The target was the single-stranded DNA-binding protein of Carnobacterium maltaromaticum.

Target sequence: MNSVNLVGRITNTPEIKYHKDNAHCSFSIVSELSGIDKVTKKPKTTVILCQVWGKMAENLCKYQAKGSLISIQNGEIETSSWVDGNVTKYVTKVQIRPWSSIKYLESSSVTENRVLQSIDKEAQAYEQGI

Starting minibinder sequence: GKKLDEKEYEKYKKEIEKEIEKIEKHIKKNKKLKKKVDKFFKVIKKKLKNKKITKKTYKRIIELLKELYILVLRKA

In silico complex, binder last:
């Protein structure tokens, strides 16, 4: 069995891409690890590369942004390799397959407040010349 | 922040204006959101006019505009 269940926040607003009308989206999430980072006083974290296809990619990119809290159920861990010069390179991703599910764990009002606060902070910095 | 040459500046200006236009098309029905968004756009446009955009600032503006676009789409 190759199945992973994850909860995390999207690290950068996802962008939809098309290859011959096939939608796909590569994105990452930050998930909590066990233990506390003593310097930041927050849970330790890890970044997980993800990929999603088709209608699920379209829905993710339409409705989710940086900081969105999501769950992935029954993702498939896949490591790809290729030769680049004399070196074999590897990348590991969580593939979100047709039998996988994504759930959106935050209300739209929480997302709205976070985005609007970011806008206000940035606008204030520009007006003050910072 | 490094100063941008004229060619890079025009590229970034056009990309920012394109993202603003996308948002403006979808936001007309939400007066509260439109008011806050228009304030932000005014500040961005002033910054673009003064050519005070570094590459770092451009990336930050684009990131915020993309987040805002998603928010506007969810409210449509």
């Amino acid at each position: 069995m190759n199945s992973v269940n994850l909860v995390g926040r999207i690290t950068n607003t996802p962008e939809i891409k098309y290859h011959k009308d096939n939608a796909h989206c590569s994105f990452s999430i930050v998930s909590e690890l066990s233990g506390i980072d003593k310097v930041t006083k927050k849970p330790k974290t890890t970044v997980i590369l993800c990929q999603v296809w088709g209608k699920m990619a379209e829905n993710l990119c339409k409705y989710q942004a940086k900081g969105s809290l999501i769950s992935i159920q029954n993702g498939e861990i896949e490591t790809s390799s290729w030769v680049d010069g004399n070196v074999t390179k590897y990348v590991t991703k969580v593939q979100i397959r047709p039998w996988s599910s994504i759930k959106y764990l935050e209300s739209s009002s929480v997302t709205e407040n976070r985005v609007l606060q970011s806008i206000d902070k940035e606008a204030q910095a520009y007006e003050q010349g910072i | 922040g490094k100063k941008l040459d004229e060619k890079e500046y025009e590229k970034y200006k056009k990309e920012i204006e394109k993202e603003i236009e996308k948002i403006e098309k979808h936001i007309k029905k939400n007066k509260k959101l439109k008011k806050k968004v228009d304030k932000f756009f005014k500040v961005i446009k002033k910054k673009l006019k003064n050519k005070k955009i570094t590459k770092k600032t451009y990336k930050r503006i684009i990131e915020l505009l993309k987040e805002l676009y998603i928010l506007v789409l969810r409210k449509a």

All structures and binding outcomes here were predicted by computation, and none was measured.

The first mutant changed binder arginine 60 to serine and arginine 74 to histidine. Arg60 had formed a salt bridge with target Glu122, while Arg74 had rested on target Tyr63 and hydrogen-bonded to Thr111. With these mutations, the binder was predicted to bind far worse than the starting design, which remained the baseline. It could not be placed reliably on the target, perhaps because the shorter side chains fell short of their partners.

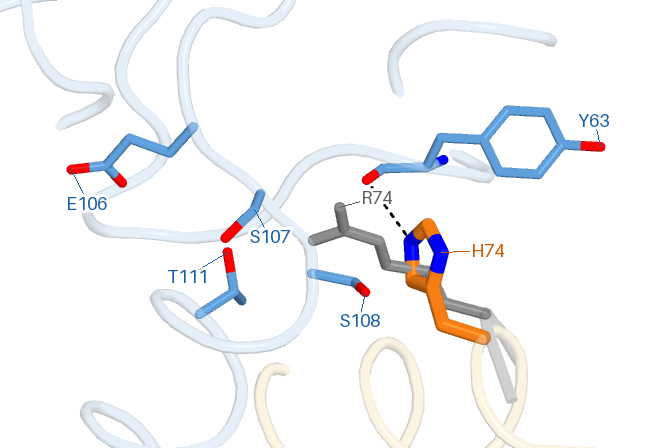
Arginine 74 to histidine near target Tyr63 and Thr111, with the old side chain gray, the new one orange and target residues blue. Here and below, any dashes link polar atoms that lie close in one sampled model; some don't hold up in repeat predictions, and the text doesn't count them.

The second mutant changed phenylalanine 40 to arginine and leucine 68 to isoleucine. These residues had touched target Ile119 and Val115, respectively. The complex was expected to form less readily than the baseline's, and its geometry was uncertain. Arginine probably suited the nonpolar patch poorly, though isoleucine, which branches close to the backbone, could also have disturbed the fit.

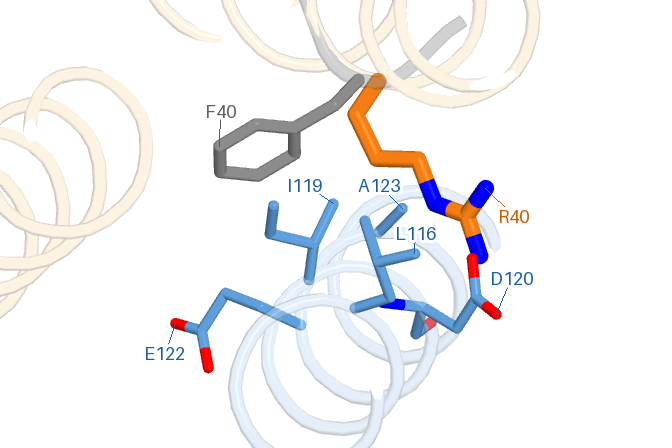
Phenylalanine 40 to arginine near target Ile119 and Ala123.

Next came leucine 71 to phenylalanine and leucine 73 to methionine. Leu71 had lain against target Glu112, Val115 and Leu116, whereas Leu73 only grazed target Lys62. This binder was modelled to engage the target less tightly than the baseline. No dependable binding arrangement emerged, but an aromatic ring may have been too bulky for position 71.

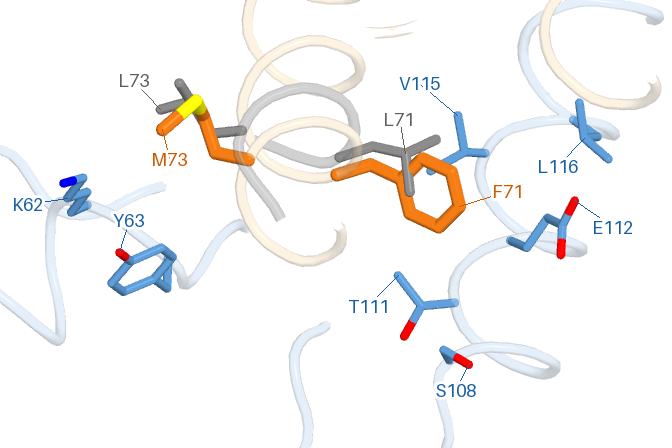
Leucine 71 to phenylalanine and leucine 73 to methionine near target Lys62, Glu112 and Val115.

The fourth mutant combined valine 43 to alanine, glutamate 63 to serine, leucine 64 to phenylalanine and arginine 74 to histidine. On the target, Val43 had touched Ala123, Tyr126 and Glu127, Glu63 had paired with Lys66, Leu64 had met Ser118 and Glu122, and Arg74 had reached Tyr63 and Thr111. The predicted grip was far less firm than the baseline's. With the binder's placement unresolved and so much of its face altered, no single mutation could be blamed.

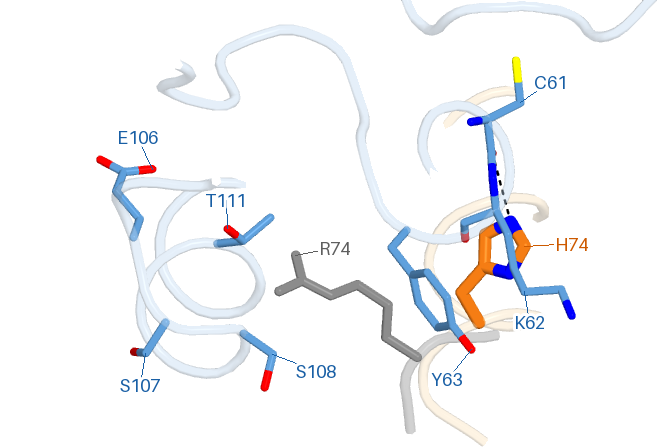
Arginine 74 to histidine near target Tyr63, Ser108 and Thr111.

The fifth mutant changed lysine 39 to arginine and glutamate 67 to serine. Lys39 had lacked a steady partner, and Glu67 had leaned on target Lys66 and Val115. This binder was predicted to bind better and became the baseline. Arg39 touched target Ala123 and formed a salt bridge with Glu127. Ser67 stayed against target Val115 and hydrogen-bonded to Thr13, while binder Glu63 gained contact with target Asn12. Arginine's reach and serine's small size may both have helped, the latter by letting the binder's third helix settle against the target loop.

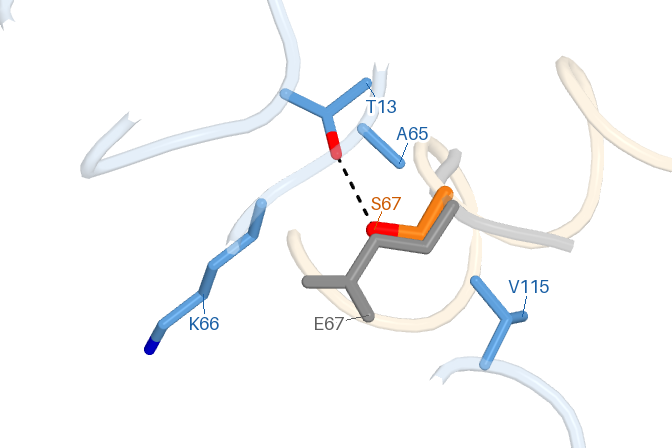
Glutamate 67 to serine near target Thr13, Lys66 and Val115.

The sixth mutant carried leucine 64 to lysine, serine 67 to glycine, leucine 68 to glutamine and arginine 74 to lysine. The leucines had together covered target Val115, Ser118, Ile119 and Glu122, Ser67 had bonded to target Thr13, and Arg74 had met target Tyr63 and Ser108. The complex was expected to form far less readily, and no trustworthy structure was obtained. Polar replacements probably stripped the hydrophobic patch of its cover, and glycine may have loosened the helix.

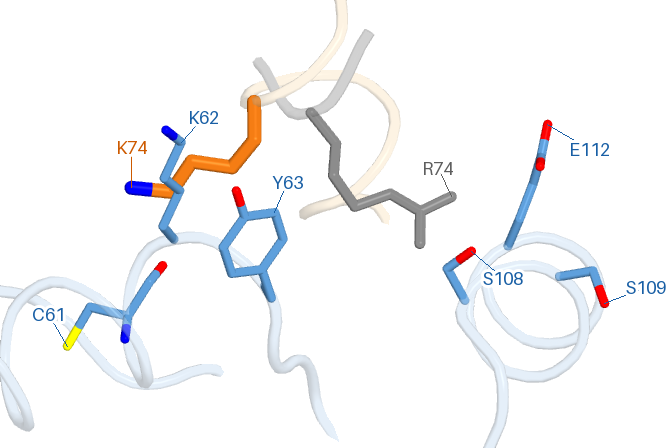
Arginine 74 to lysine near target Tyr63 and Ser108.

The seventh mutant had leucine 33 to isoleucine, valine 43 to isoleucine, arginine 60 to lysine and glutamate 63 to tyrosine. On the target, Leu33 had brushed Leu116, Val43 had touched Ala123 and Tyr126, Arg60 had paired with Glu122, and Glu63 had hydrogen-bonded to Thr13. Modelled engagement was about as tight as before, so the baseline stayed. Ile33 settled on target Leu116 and Ile43 added target Glu127. Lys60 lost the salt bridge, and Tyr63 retained only target Lys66. Extra packing may have offset the lost polar bonds.

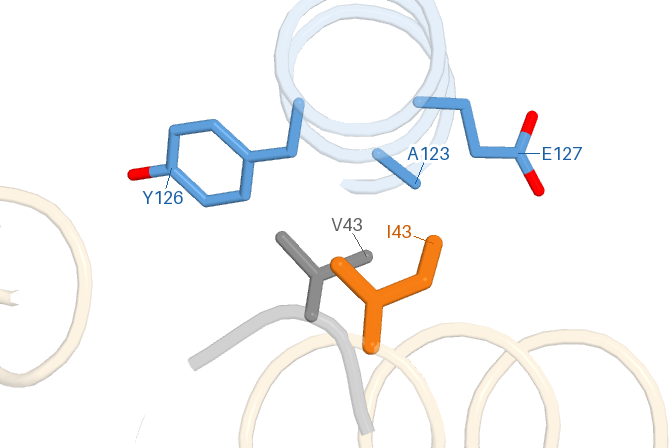
Valine 43 to isoleucine near target Ala123, Tyr126 and Glu127.

The eighth mutant combined glutamate 63 to arginine, leucine 64 to alanine, lysine 66 to arginine and serine 67 to phenylalanine. Glu63 and Ser67 had bonded to target Thr13, Lys66 had paired with target Glu15, and Leu64 had covered target Ser118, Ile119 and Glu122. These mutations yielded a far weaker predicted grip. Both arginines formed salt bridges with target Glu15, and Phe67 spread across target Gln64, Ala65, Thr111 and Val115, but Ala64 had no steady contact. The additions apparently could not replace the leucine and the bonds to Thr13.

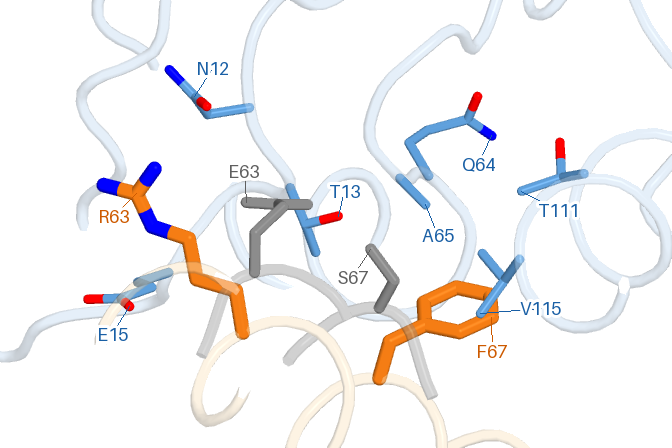
Serine 67 to phenylalanine and glutamate 63 to arginine near target Thr13, Glu15 and Val115.

The ninth mutant changed arginine 60 to leucine and leucine 64 to glutamate. Both had touched target Glu122, the arginine through a salt bridge. Binding was predicted to be far worse than the baseline's. Leu60 found no lasting partner, and Glu64 placed a negative charge beside target Glu122. An attraction had probably been exchanged for a repulsion, with nonpolar packing lost as well.

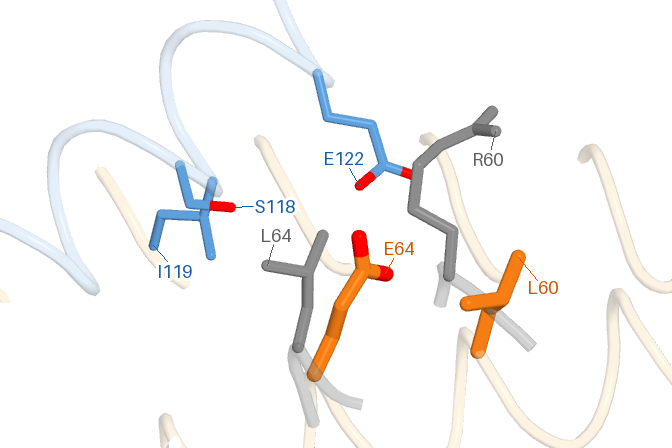
Leucine 64 to glutamate and arginine 60 to leucine near target Ser118, Ile119 and Glu122.

The tenth mutant changed valine 43 to alanine and isoleucine 70 to valine. Val43 had faced target Ala123 and Tyr126, and Ile70 had touched target Thr13 and Tyr63. The complex was expected to form far more readily, and this mutant became the baseline. Ala43 kept its partners, and Val70 kept target Tyr63. Binder Lys46 and Lys47 now hydrogen-bonded to the target backbone at Glu127 and Ile130, and binder Ile61 reached target Tyr126. Smaller side chains may have allowed closer seating, although their separate contributions were unknown and Ala43 had not rescued the fourth mutant.

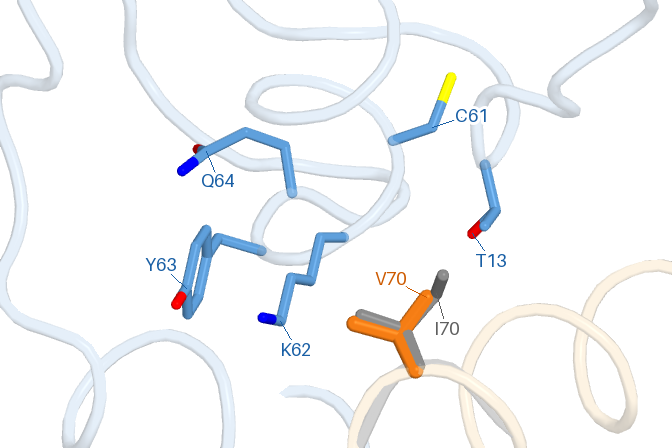
Isoleucine 70 to valine near target Thr13 and Tyr63.

The eleventh mutant carried lysine 46 to glutamate and leucine 68 to proline. Lys46 had bonded to the backbone of target Glu127, and Leu68 had rested on target Ile119. The binder was modelled to engage far less tightly, and its position on the target was unclear. Proline, which cannot donate a backbone hydrogen bond, probably distorted the helix, while Glu46 may have been repelled by target Glu127.

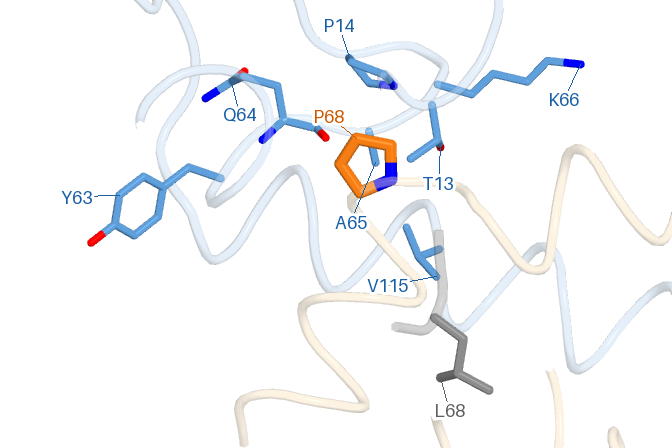
Leucine 68 to proline near target Ala65, Lys66 and Val115.

The twelfth mutant combined lysine 36 to arginine, arginine 39 to lysine, lysine 51 to isoleucine and glutamate 63 to aspartate. On the target, Lys36 had met Leu116 and Asp120, Arg39 had bridged Asp120 and Glu127, and Glu63 had bonded to Thr13's backbone and side chain. Lys51 had no regular partner. The predicted grip was far less firm. Arg36 preserved its contacts and Ile51 stayed clear, but Lys39 lost its salt bridges and Asp63 lost the side-chain bond to Thr13. Keeping the charge was apparently insufficient when reach and geometry changed.

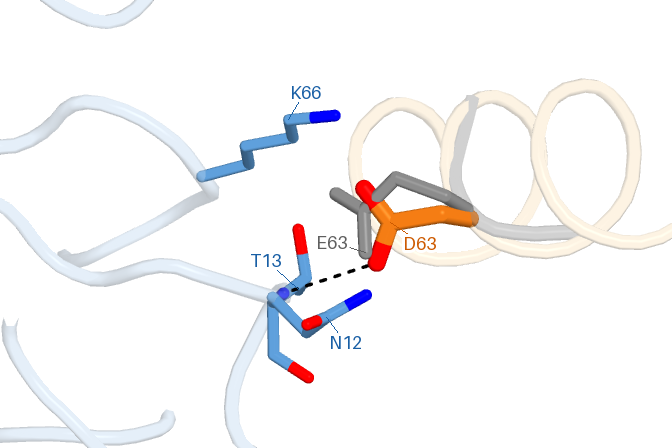
Glutamate 63 to aspartate near target Asn12, Thr13 and Lys66.

The thirteenth mutant had glutamate 19 to arginine, aspartate 38 to threonine, leucine 71 to valine and arginine 74 to methionine. Neither acidic residue had held a steady contact. Leu71 had touched target Glu112, Val115 and Leu116, and Arg74 had met target Tyr63 and Ser108. This binder was predicted to bind better and became the baseline. Arg19 formed a salt bridge with target Glu15 as binder Lys66 lost its own. Thr38 stayed away, Val71 released target Leu116, and Met74 lay against target Tyr63, Ser108 and Thr111. The new charge pair and methionine's flexible nonpolar chain were both plausible contributors.

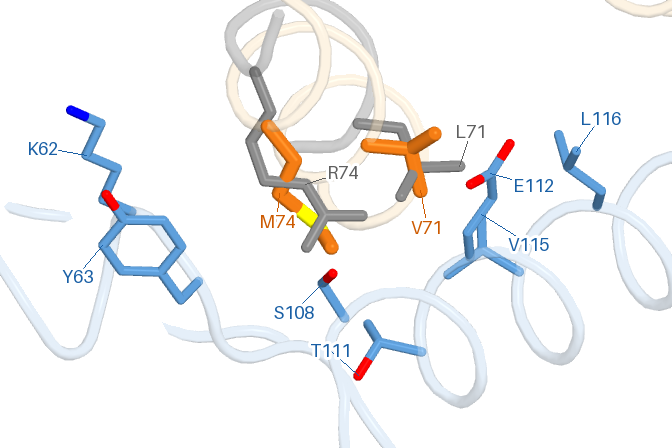
Arginine 74 to methionine and leucine 71 to valine near target Tyr63, Thr111 and Val115.

The fourteenth mutant carried alanine 43 to valine, glutamate 63 to asparagine, valine 70 to aspartate and methionine 74 to asparagine. Ala43 had faced target Ala123 and Tyr126, Glu63 had bonded to target Thr13, and Val70 and Met74 had shared target Tyr63. The complex was expected to form far less readily. Val43 added target Glu127, but Asn63 lost the hydrogen bonds, Asp70 only skimmed target Lys62, and Asn74 disengaged. Short polar groups were probably poor partners for the target's tyrosine ring.

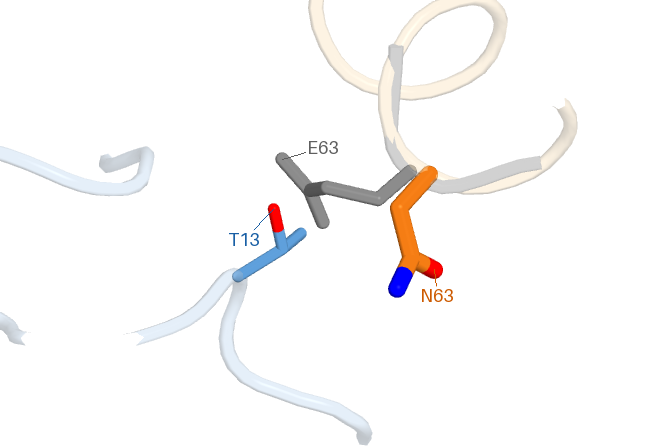
Glutamate 63 to asparagine near target Thr13.

The fifteenth mutant combined threonine 57 to isoleucine, serine 67 to phenylalanine, leucine 68 to phenylalanine and methionine 74 to threonine. On the target, Thr57 had grazed Tyr126, Ser67 had touched Val115, Leu68 had met Ile119, and Met74 had covered Tyr63, Ser108 and Thr111. Modelled engagement was far less tight. Ile57 settled on target Tyr126 and both rings widened their contacts, but Thr74 lost its partners and binder Arg19 left target Glu15. The rings may have wedged the proteins apart, while threonine was probably too short.

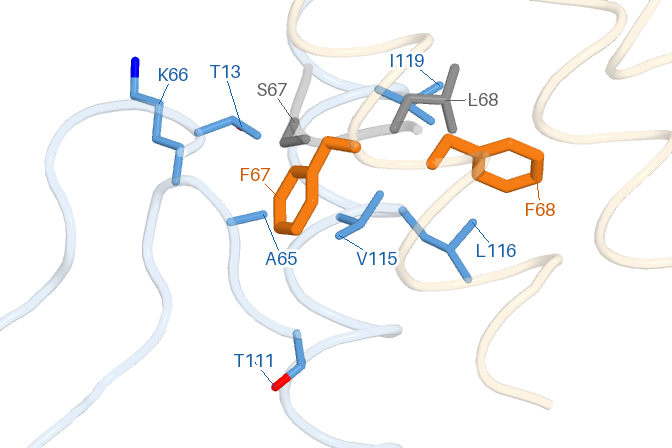
Serine 67 and leucine 68, each to phenylalanine, near target Ala65, Val115 and Ile119.

The sixteenth mutant changed lysine 32 to arginine and lysine 47 to leucine. Lys32 had lacked a steady contact, while Lys47 had touched target Tyr126 and bonded to the backbone of Ile130. The predicted grip was about as firm as before, and the baseline was retained. Arg32 remained unengaged. Leu47 lost the bond but stayed on target Tyr126, joined by binder Phe40, Ile44 and Thr57, so packing may have compensated.

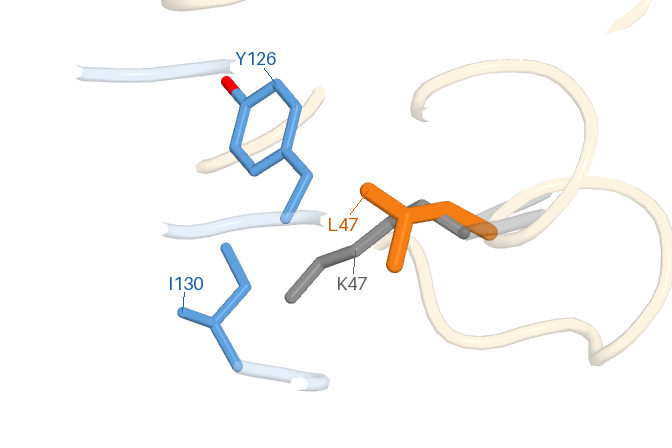
Lysine 47 to leucine near target Tyr126 and Ile130.

The seventeenth mutant changed valine 70 to alanine, and glutamate 63, methionine 74 and lysine 75 each to glutamine. Glu63 had bonded to target Thr13, Val70 and Met74 had shared target Tyr63, and Lys75 had paired with target Glu112. Binding was predicted to be worse. The glutamines made hydrogen bonds to target Thr13, Tyr63 and Glu112, respectively, but Ala70 made only glancing contact and Gln74 left target Ser108 and Thr111. Thinner packing around target Tyr63 was a likely cost.

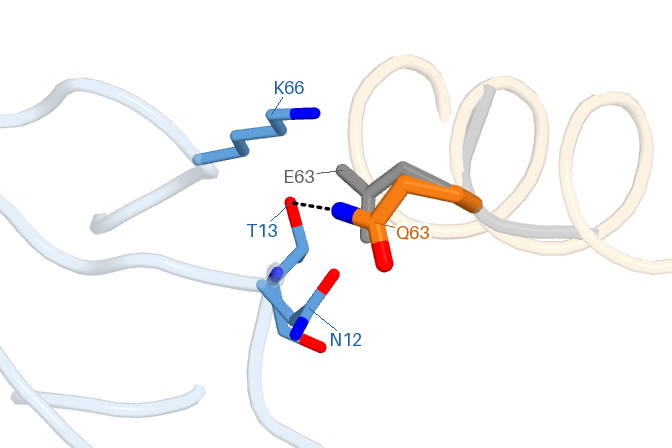
Glutamate 63 to glutamine near target Asn12, Thr13 and Lys66.

The eighteenth mutant paired lysine 47 to leucine with threonine 57 to isoleucine. Lys47 had met target Tyr126 and Ile130, and Thr57 had brushed target Tyr126. The complex was expected to form about as readily, leaving the baseline unchanged. Both new side chains touched target Ile130, and Leu47 kept Tyr126. Nonpolar contact again seemed to substitute for the hydrogen bond without improving on it.

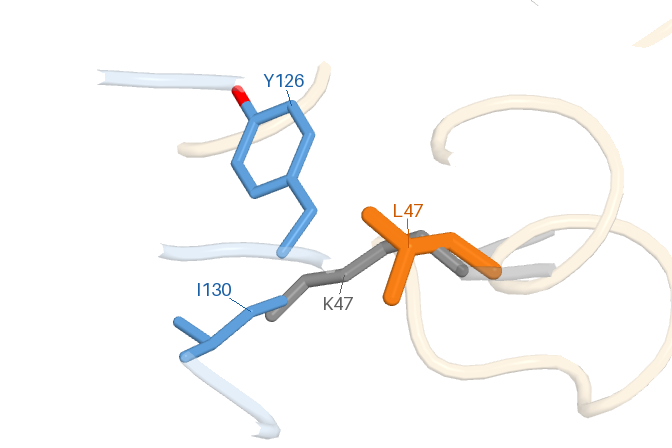
Lysine 47 to leucine near target Tyr126 and Ile130.

The nineteenth mutant changed isoleucine 44 to valine and lysine 75 to aspartate. Ile44 had skimmed target Tyr126, and Lys75 had formed a salt bridge with target Glu112. This binder was modelled to engage about as tightly as the baseline, which was kept. Val44 rested on target Tyr126, while Asp75 had no steady contact. The salt bridge, near the binder's end, apparently contributed little.

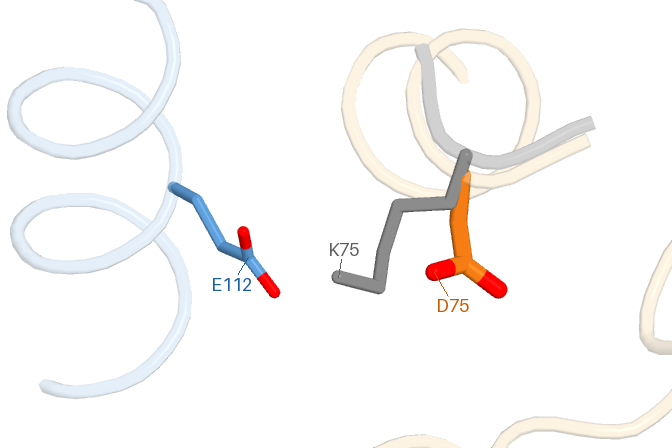
Lysine 75 to aspartate near target Glu112.

The best design overall was the thirteenth mutant, with a confidently modelled interface and far better predicted binding than the start. Its accumulated mutations were Arg19, Thr38, Arg39, Ala43, Ser67, Val70, Val71 and Met74.

Final sequence: GKKLDEKEYEKYKKEIEKRIEKIEKHIKKNKKLKKKVTRFFKAIKKKLKNKKITKKTYKRIIELLKSLYVVVLMKA

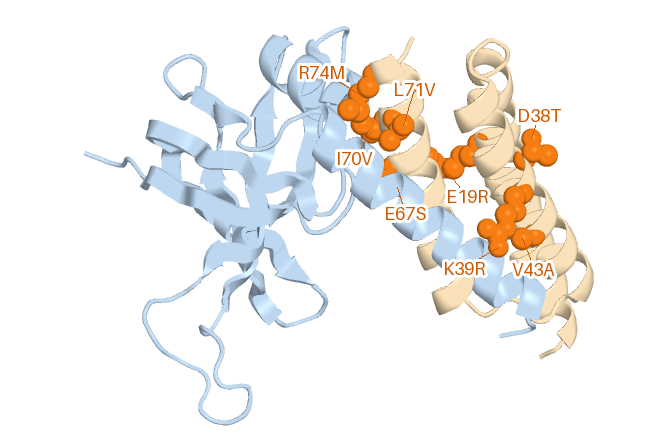
The final complex, with the target pale blue, the binder pale orange and side chains that differ from the start as orange spheres.

Because mutations came in groups, the preferences at individual positions were inferences. The predictions favored a nonpolar center, with binder Phe40, Leu64 and Leu68 covering the target helix around Ile119. They favored compact residues nearby: Ala43 against target Ala123 and Tyr126, Ser67 and Val71 against target Val115, and Val70 against target Tyr63, which also suited the long, flexible Met74.

Around that center, the predictions favored arginines at binder positions 19, 39 and 60, facing target Glu15, Glu127 and Glu122. Binder Glu63 suited the target loop at Thr13, although tyrosine was tolerated in one combination. Binder positions 44, 47, 57 and 75 were forgiving. The changes to avoid, by these predictions, were charged or polar replacements in the nonpolar center, aromatic rings at 64, 67, 68 or 71, short polar residues at 70 or 74, and proline within the third helix.